# Variants of a nanobody against a HigA2-like protein

The target is a HigA2-like helix-turn-helix domain-containing protein from Methylobacteriaceae.

Target sequence: MTSQSEGARSAFHELGMPDADELVVKSRLIRFVAEEVRRRELTQKDAGELLGLDQPNVSALMNEKLSRFSVQKLMAFVGRLGFKVSIHVEGSGVAFDVPYQEAA

Starting nanobody, numbered sequentially: EVQLLESGGGLVQPGGSLRLSCAASGFTFDFLLSSWVRQAPGKGPEWVSGIFEKGGEIYYARSVKGRFTISRDNSKNTLYLQMNSLRAEDTAVYYCARIVGPSGSYYNYSLKAYRGQGTLVTVSS

This is the structural model for those sequences.
């Protein structure tokens, strides 16, 4: 019998997995980036030039290897693809855009 | 509604092996994270192992690394835990715990986690 007695955040904490919240966020971001590369039909070489990655890291990205990328790096990839990442703190009224880092 | 059913528990001697299964049924879902959690008598829950479904990356608690192997079948409706070199401290109720989103989009971090009723593993001389 499967049960869920609390909200998703409480039930998520029952997992006790180290860094689970971060890994879930990375999983969402890496999937978005990989699917956008596929949608644009970029070669791995072109994706690497766009994202600033060598071939092994493009392959890791396309296979959604979470251990190879930080949340910060994945947000930068979203920006390099031309999308804007915004952070919303629900209940506070705080929202702001995460700037794409062009200098690098 | 997702239904998770664990099986494969039992009594085994130290050094022995067991294979746990977790069958998922109900609506078709894209599971994000599939994991095993255990709870020994009188103790709090302890995360054992997990696999991220999309990338296939596997994580183990230090206490079981090298002895346990998490896996899933091609349909991804069944999760397994192969437990080898069992020790008395592995005695616990083992739960399948899986995370799914309400739709294909995860723009908020309010994710849903499901846990089965568990299967008892007893490691005793």
């Amino acid at each position: 019998m499967t049960s869920q007695s609390e909200g998703a955040r409480s039930a998520f904490h029952e997992l006790g997995m180290p860094d689970a919240d971060e890994l879930v966020v990375k999983s969402r971001l890496i999937r978005f980036v990989a699917e956008e590369v596929r949608r644009r039909e970029l070669t791995q070489k072109d994706a690497g030039e766009l994202l600033g990655l060598d071939q092994p890291n493009v392959s890791a990205l396309m296979n959604e290897k979470l251990s190879r990328f930080s949340v910060q790096k994945l947000m930068a990839f979203v920006g390099r693809l031309g999308f804007k990442v915004s952070i919303h703190v629900e209940g506070s009224g705080v929202a702001f855009d995460v700037p794409y880092q062009e200098a690098a | 509604e997702v239904q998770l059913l664990e099986s494969g528990g039992g009594l085994v001697q130290p050094g022995g092996s067991l294979r746990l299964s977790c069958a998922a049924s109900g609506f078709t879902f894209d599971f994000l994270l599939s994991s095993w959690v255990r709870q020994a008598p009188g103790k709090g829950p302890e995360w054992v192992s997990g696999i991220f479904e999309k990338g296939g990356e596997i994580y183990y608690a230090r206490s079981v690394k090298g002895r346990f192997t998490i896996s899933r079948d091609n349909s991804k409706n069944t999760l397994y835990l192969q437990m080898n070199s069992l020790r008395a401290e592995d005695t616990a109720v083992y739960y399948c715990a899986r995370i799914v989103g309400p739709s294909g989009s995860y723009y908020n971090y309010s994710l849903k986690a499901y846990r089965g009723q568990g299967t008892l593993v007893t490691v005793s001389s």

All structures are predicted, and every effect comes from comparing modelled interfaces rather than from measurement.

## Gly55→Leu + Ala113→Gln

In the starting nanobody, the initial template, Gly55 hydrogen-bonds through its backbone to target Lys65, and Ala113 touches target Ala11. The predicted binding outcome is a wash, so the template stays. In a shifted pose, Leu55 meets target Asn63 and Lys65, and Gln113 pairs backbones with target Ser5. Hydrophobic contacts lost elsewhere may offset these additions.

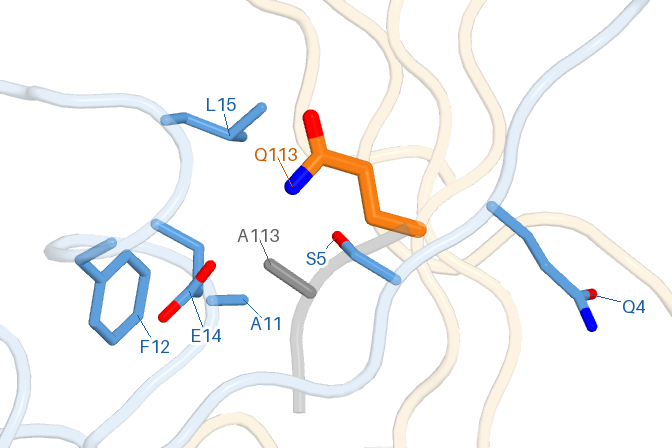
Ala113→Gln near target Ser5 and Ala11, with the old side chain gray, the new one orange and target residues blue. Here and below, any dashes link polar atoms that lie close in one sampled model; the text goes by what most predictions agree on, which may be fewer bonds.

## Gly104→Tyr + Leu111→Arg

In CDR3, Gly104 has no stable partner and Leu111 only grazes target Ala8. The mutant's modelled association is on par with the template, which is retained. Neither new side chain engages the target steadily, which probably explains the indifference.

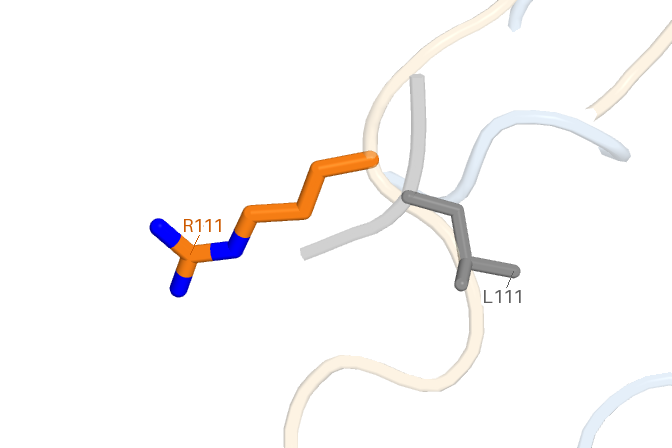
Leu111→Arg, with the old binder overlaid on the new pose and no target residue nearby.

## Tyr107→Leu + Ser110→Gly

Neither Tyr107 nor Ser110 holds a lasting target contact. The pair is predicted to be affinity-neutral and is not kept. The replacements are equally unengaged, so these positions appear to contribute little in this pose.

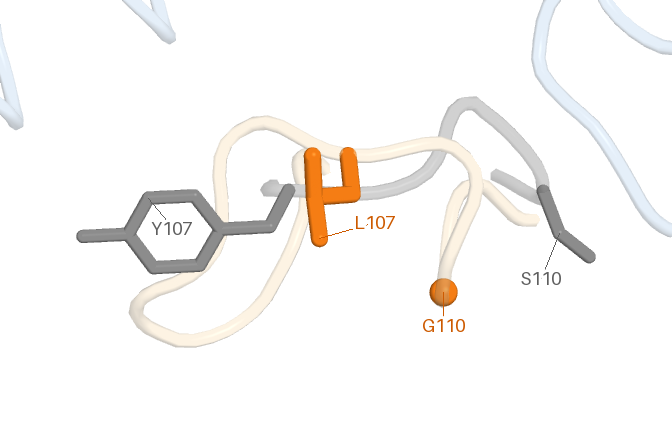
Tyr107→Leu + Ser110→Gly, with the old binder overlaid on the new pose and no target residue in range.

## Gly55→Gln + Glu57→Leu

Gly55 bonds to target Lys65, while Glu57 hydrogen-bonds to the backbone of target Leu66 and Ser67 and to the Ser67 side chain. Against the template, the computed outcome is a loss. No reliable pose emerges, plausibly because leucine cannot accept the hydrogen bonds that a carboxylate does.

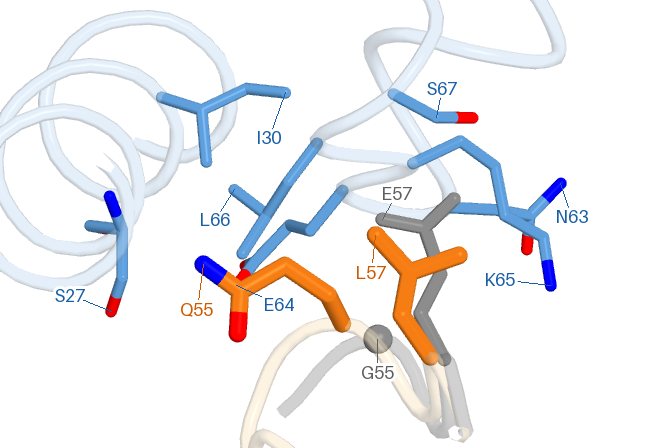
Gly55→Gln + Glu57→Leu, placed on the earlier pose beside target Lys65, Leu66 and Ser67.

## Gly55→Tyr + Glu57→Ile

These swaps replace the same CDR2 partners of target Lys65 to Ser67. Predicted association is disfavored relative to the template. The mutant's placement is uncertain, but isoleucine's side chain cannot hydrogen-bond, and tyrosine may crowd the space around glycine.

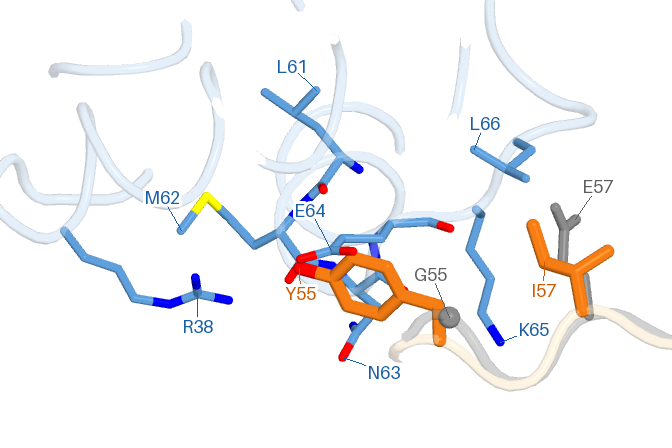
Gly55→Tyr + Glu57→Ile, placed on the earlier pose near target Asn63 to Leu66.

## Leu33→Ser + Ser110→Asp

Leu33 in CDR1 rests against target Met17, whereas Ser110 has no regular partner. The model marks the pair as affinity-reducing. It yields no trustworthy pose; a small polar serine may cover the methionine poorly, although the added charge could also matter.

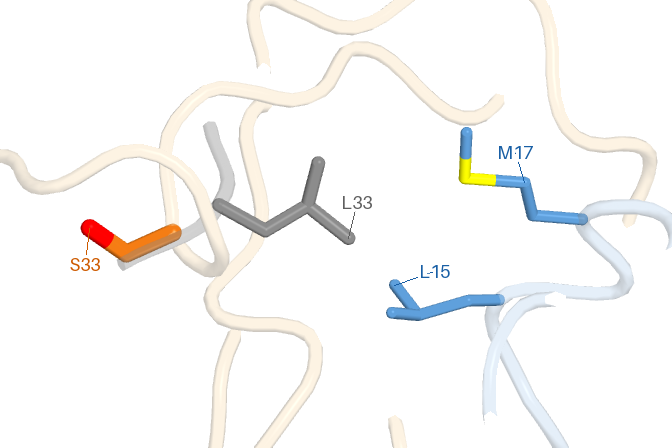
Leu33→Ser, placed on the earlier pose beside target Leu15 and Met17.

## Glu57→Ile + Tyr106→Glu

Glu57 bonds to target Leu66 and Ser67, and Tyr106 brushes target Arg31. Compared with the template, the expected result is a loss of binding. The pose is again unresolved. Since Gly55 is intact here, losing Glu57 is a likely common cause of the CDR2 setbacks.

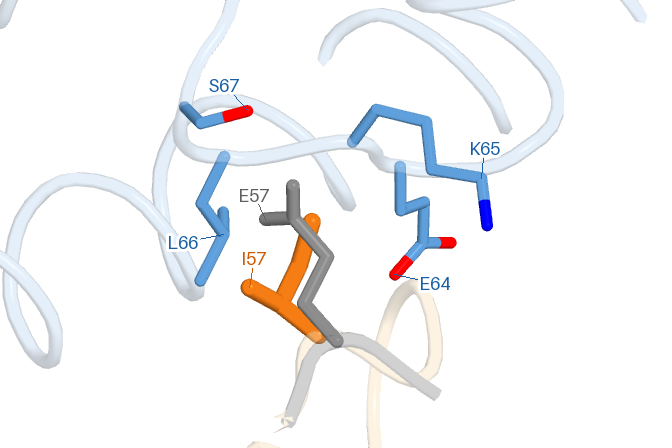
Glu57→Ile, placed on the earlier pose against target Glu64 to Ser67.

## Gly101→Tyr + Asn108→Asp

Gly101 and Asn108 both lack steady target contacts. This mutant's predicted association is favored, and it becomes the template. Tyr101 lies against target Arg31, and the shifted pose adds a salt bridge from binder Asp30 to that arginine and a backbone bond from Gly55 to target Asn63. An aromatic ring suits arginine's flat guanidinium group, though the unengaged Asp108 may also contribute.

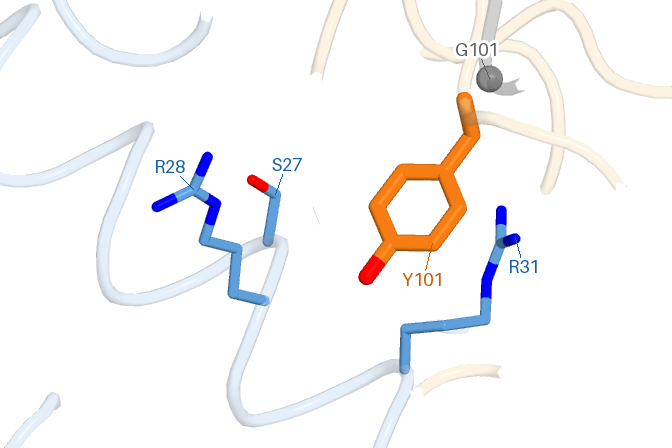
Gly101→Tyr near target Ser27, Arg28 and Arg31, with the old binder overlaid on the new pose.

## Lys54→Arg + Ala113→Gly

Lys54 touches target Asn63 and Glu64, close to the like-charged Arg38, and Ala113 touches target Ala11. The computed binding outcome is a gain, and both swaps are carried forward. Gly113 loses contact, but Arg54 forms salt bridges with target Glu35 and Glu64. Bridging these acids probably outweighs repulsion from target Arg31 and Arg38.

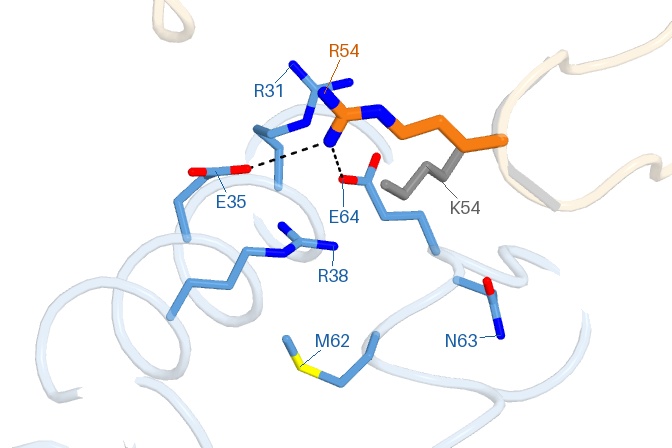
Lys54→Arg among target Arg31, Glu35, Arg38 and Glu64.

## Tyr101→Gly + Tyr109→Leu

Tyr101 leans on target Arg31, and Tyr109 on target Arg28. Modelled association is strongly disfavored relative to the template. The pose moves: Gly101 scarcely reaches its arginine, and Leu109 makes a backbone bond to target Arg28 while Tyr107 loses one. Removing aromatic cover from both arginines is the likely cost.

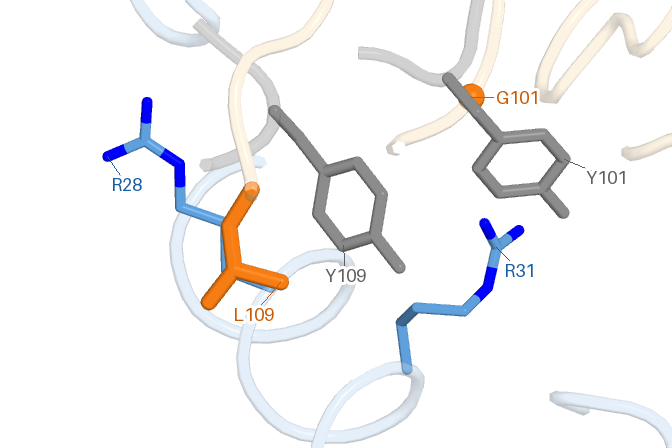
Tyr101→Gly + Tyr109→Leu beside target Arg28 and Arg31, with the old binder overlaid on the new pose.

## Tyr101→Gly + Tyr107→Pro

Tyr101 covers target Arg31, and the Tyr107 backbone bonds to target Arg28. These swaps are predicted to be affinity-reducing. In an altered pose, Gly101 only skims the target and Pro107 disengages. The missing ring at 101 is again suspect, although proline may also distort the loop.

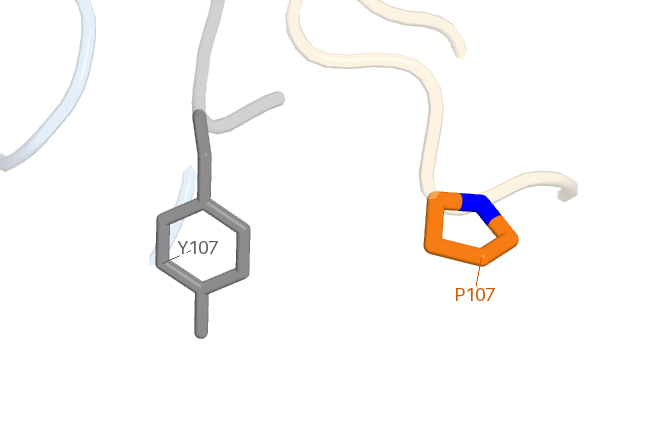
Tyr107→Pro, with the old binder overlaid on the new pose and no target residue close by.

## Gly55→Tyr + Glu57→Ile

In the current template, Gly55 bonds to target Asn63 as well as Lys65, and Glu57 still holds target Leu66 and Ser67. The predicted binding outcome is a large loss. No dependable pose results, suggesting that the contacts acquired elsewhere cannot replace this hydrogen-bond network.

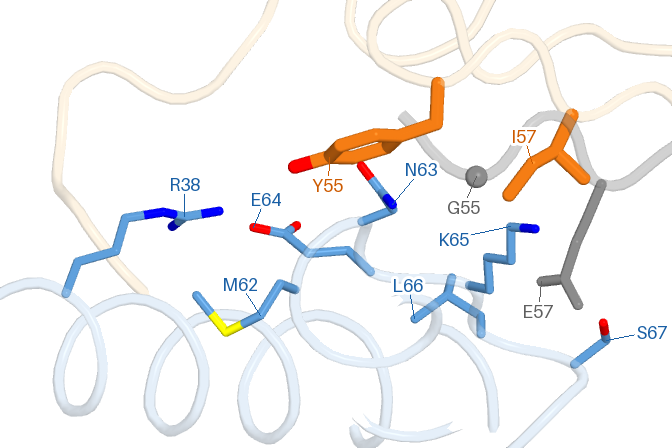
Gly55→Tyr + Glu57→Ile beside target Met62 to Ser67.

## Phe31→Ile + Tyr114→Arg

Neither Phe31 nor Tyr114 of the template contacts the target consistently. Computed association is favored for the mutant, which becomes the template. Ile31 remains unengaged, while Arg114 hydrogen-bonds to the backbone of target Glu14 and binder Trp47 regains target Gly16. Arginine's long reach as a donor may explain the gain, but neither swap is tested alone.

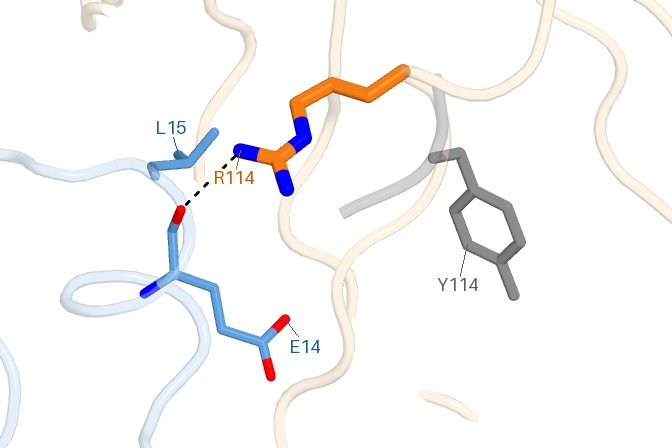
Tyr114→Arg near target Glu14 and Leu15, with the old binder overlaid on the new pose.

## Glu57→Tyr + Tyr106→Trp

Glu57 bonds to target Leu66 and Ser67, and Tyr106 now sits against target Arg31. Association is predicted to be disfavored relative to the template. Trp106 additionally reaches target Phe32, and Tyr57 touches target Asn63 and Lys65, but the hydrogen bonds from binder positions 55 and 57 disappear. Added bulk seems a poor substitute for them.

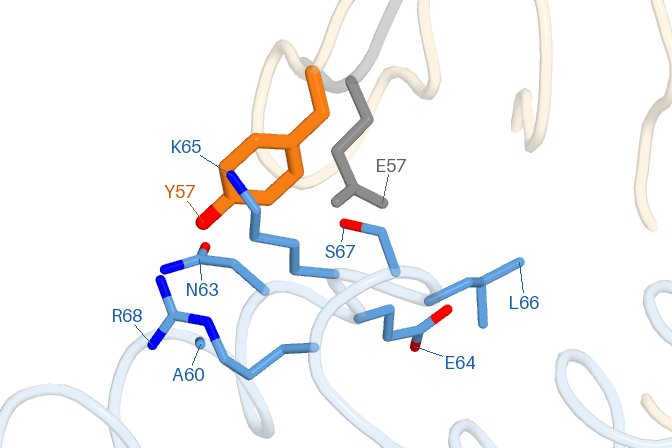
Glu57→Tyr beside target Asn63 to Arg68.

## Arg54→Tyr + Tyr109→Trp

Arg54 pairs with target Glu35 and Glu64, and Tyr109 contacts target Phe12, Ser27 and Arg28. The prediction classes this mutant as affinity-reducing. Tyr54 still touches target Arg31 and Glu64 but forms no salt bridges, while Trp109 gives up target Phe12 and a hydrogen bond to the Ser27 backbone. Either change could be responsible.

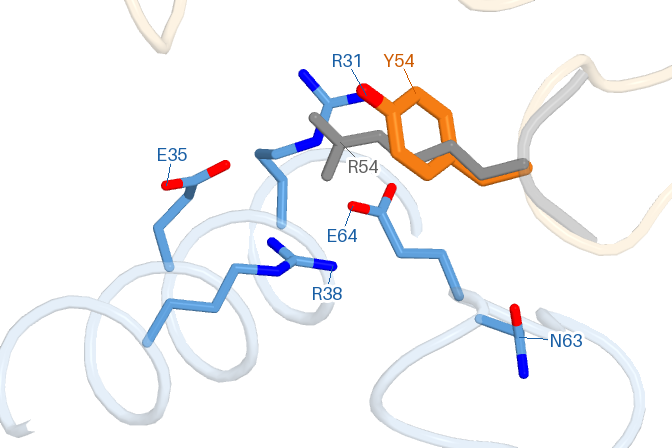
Arg54→Tyr among target Arg31, Glu35, Arg38 and Glu64.

## Ile99→Leu + Tyr106→Trp

Ile99 nestles against target Ala11, Phe12 and Leu15, and Tyr106 against target Arg31. Set against the template, the modelled outcome is a loss. Leu99 keeps the same partners and Trp106 adds target Phe32, so local contacts do not explain it. Elsewhere, Arg114 loses its bond to target Glu14, which may contribute.

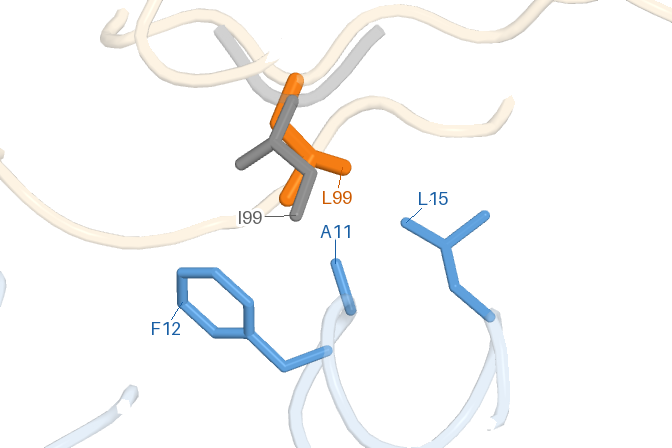
Ile99→Leu against target Ala11, Phe12 and Leu15.

## Ile99→Trp + Tyr101→Asp

Ile99 occupies the same hydrophobic patch, and Tyr101 both covers and hydrogen-bonds to target Arg31. Predicted association is strongly disfavored relative to the template. The mutant cannot be placed with confidence. Tryptophan may be too large for the patch, and aspartate, despite its complementary charge, lacks tyrosine's broad face.

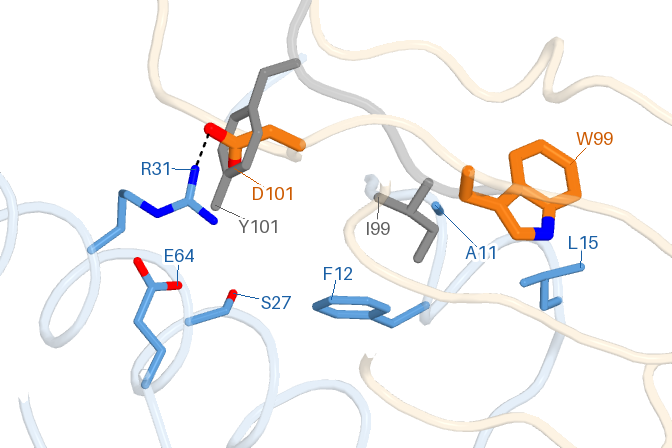
Ile99→Trp + Tyr101→Asp near target Ala11, Phe12, Leu15 and Arg31.

## What the target wants from a binder

The best design carries Gly101→Tyr + Asn108→Asp, Lys54→Arg + Ala113→Gly, and Phe31→Ile + Tyr114→Arg. Its predicted binding ranks far above the start, with moderate confidence in the interface.

Final sequence: EVQLLESGGGLVQPGGSLRLSCAASGFTFDILLSSWVRQAPGKGPEWVSGIFERGGEIYYARSVKGRFTISRDNSKNTLYLQMNSLRAEDTAVYYCARIVYPSGSYYDYSLKGRRGQGTLVTVSS

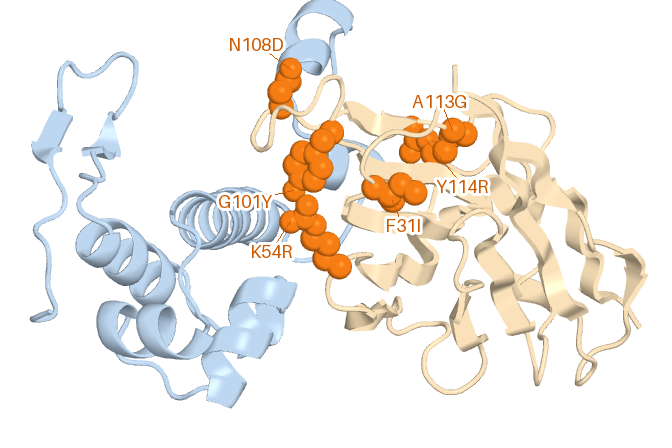
The final complex, with the target pale blue, the binder pale orange and side chains that differ from the start as orange spheres.

In CDR2, the predictions favor Gly55 and Glu57 for hydrogen bonds along target Asn63 to Ser67, and Arg54 for salt bridges to target Glu35 and Glu64. Around target Arg28 and Arg31, they favor tyrosines at binder positions 101, 106 and 109, supported by Asp30. Binder Leu33, Trp47, Phe52 and Ile99 supply hydrophobic cover for target Phe12, Leu15 and Met17, with binder Arg114 donating a hydrogen bond nearby.

Because all swaps come in pairs, individual preferences remain inferences. The predictions nevertheless argue against hydrophobic or aromatic replacements for Glu57, removing the ring at 101, serine at 33, and tryptophan at 99, 106 or 109.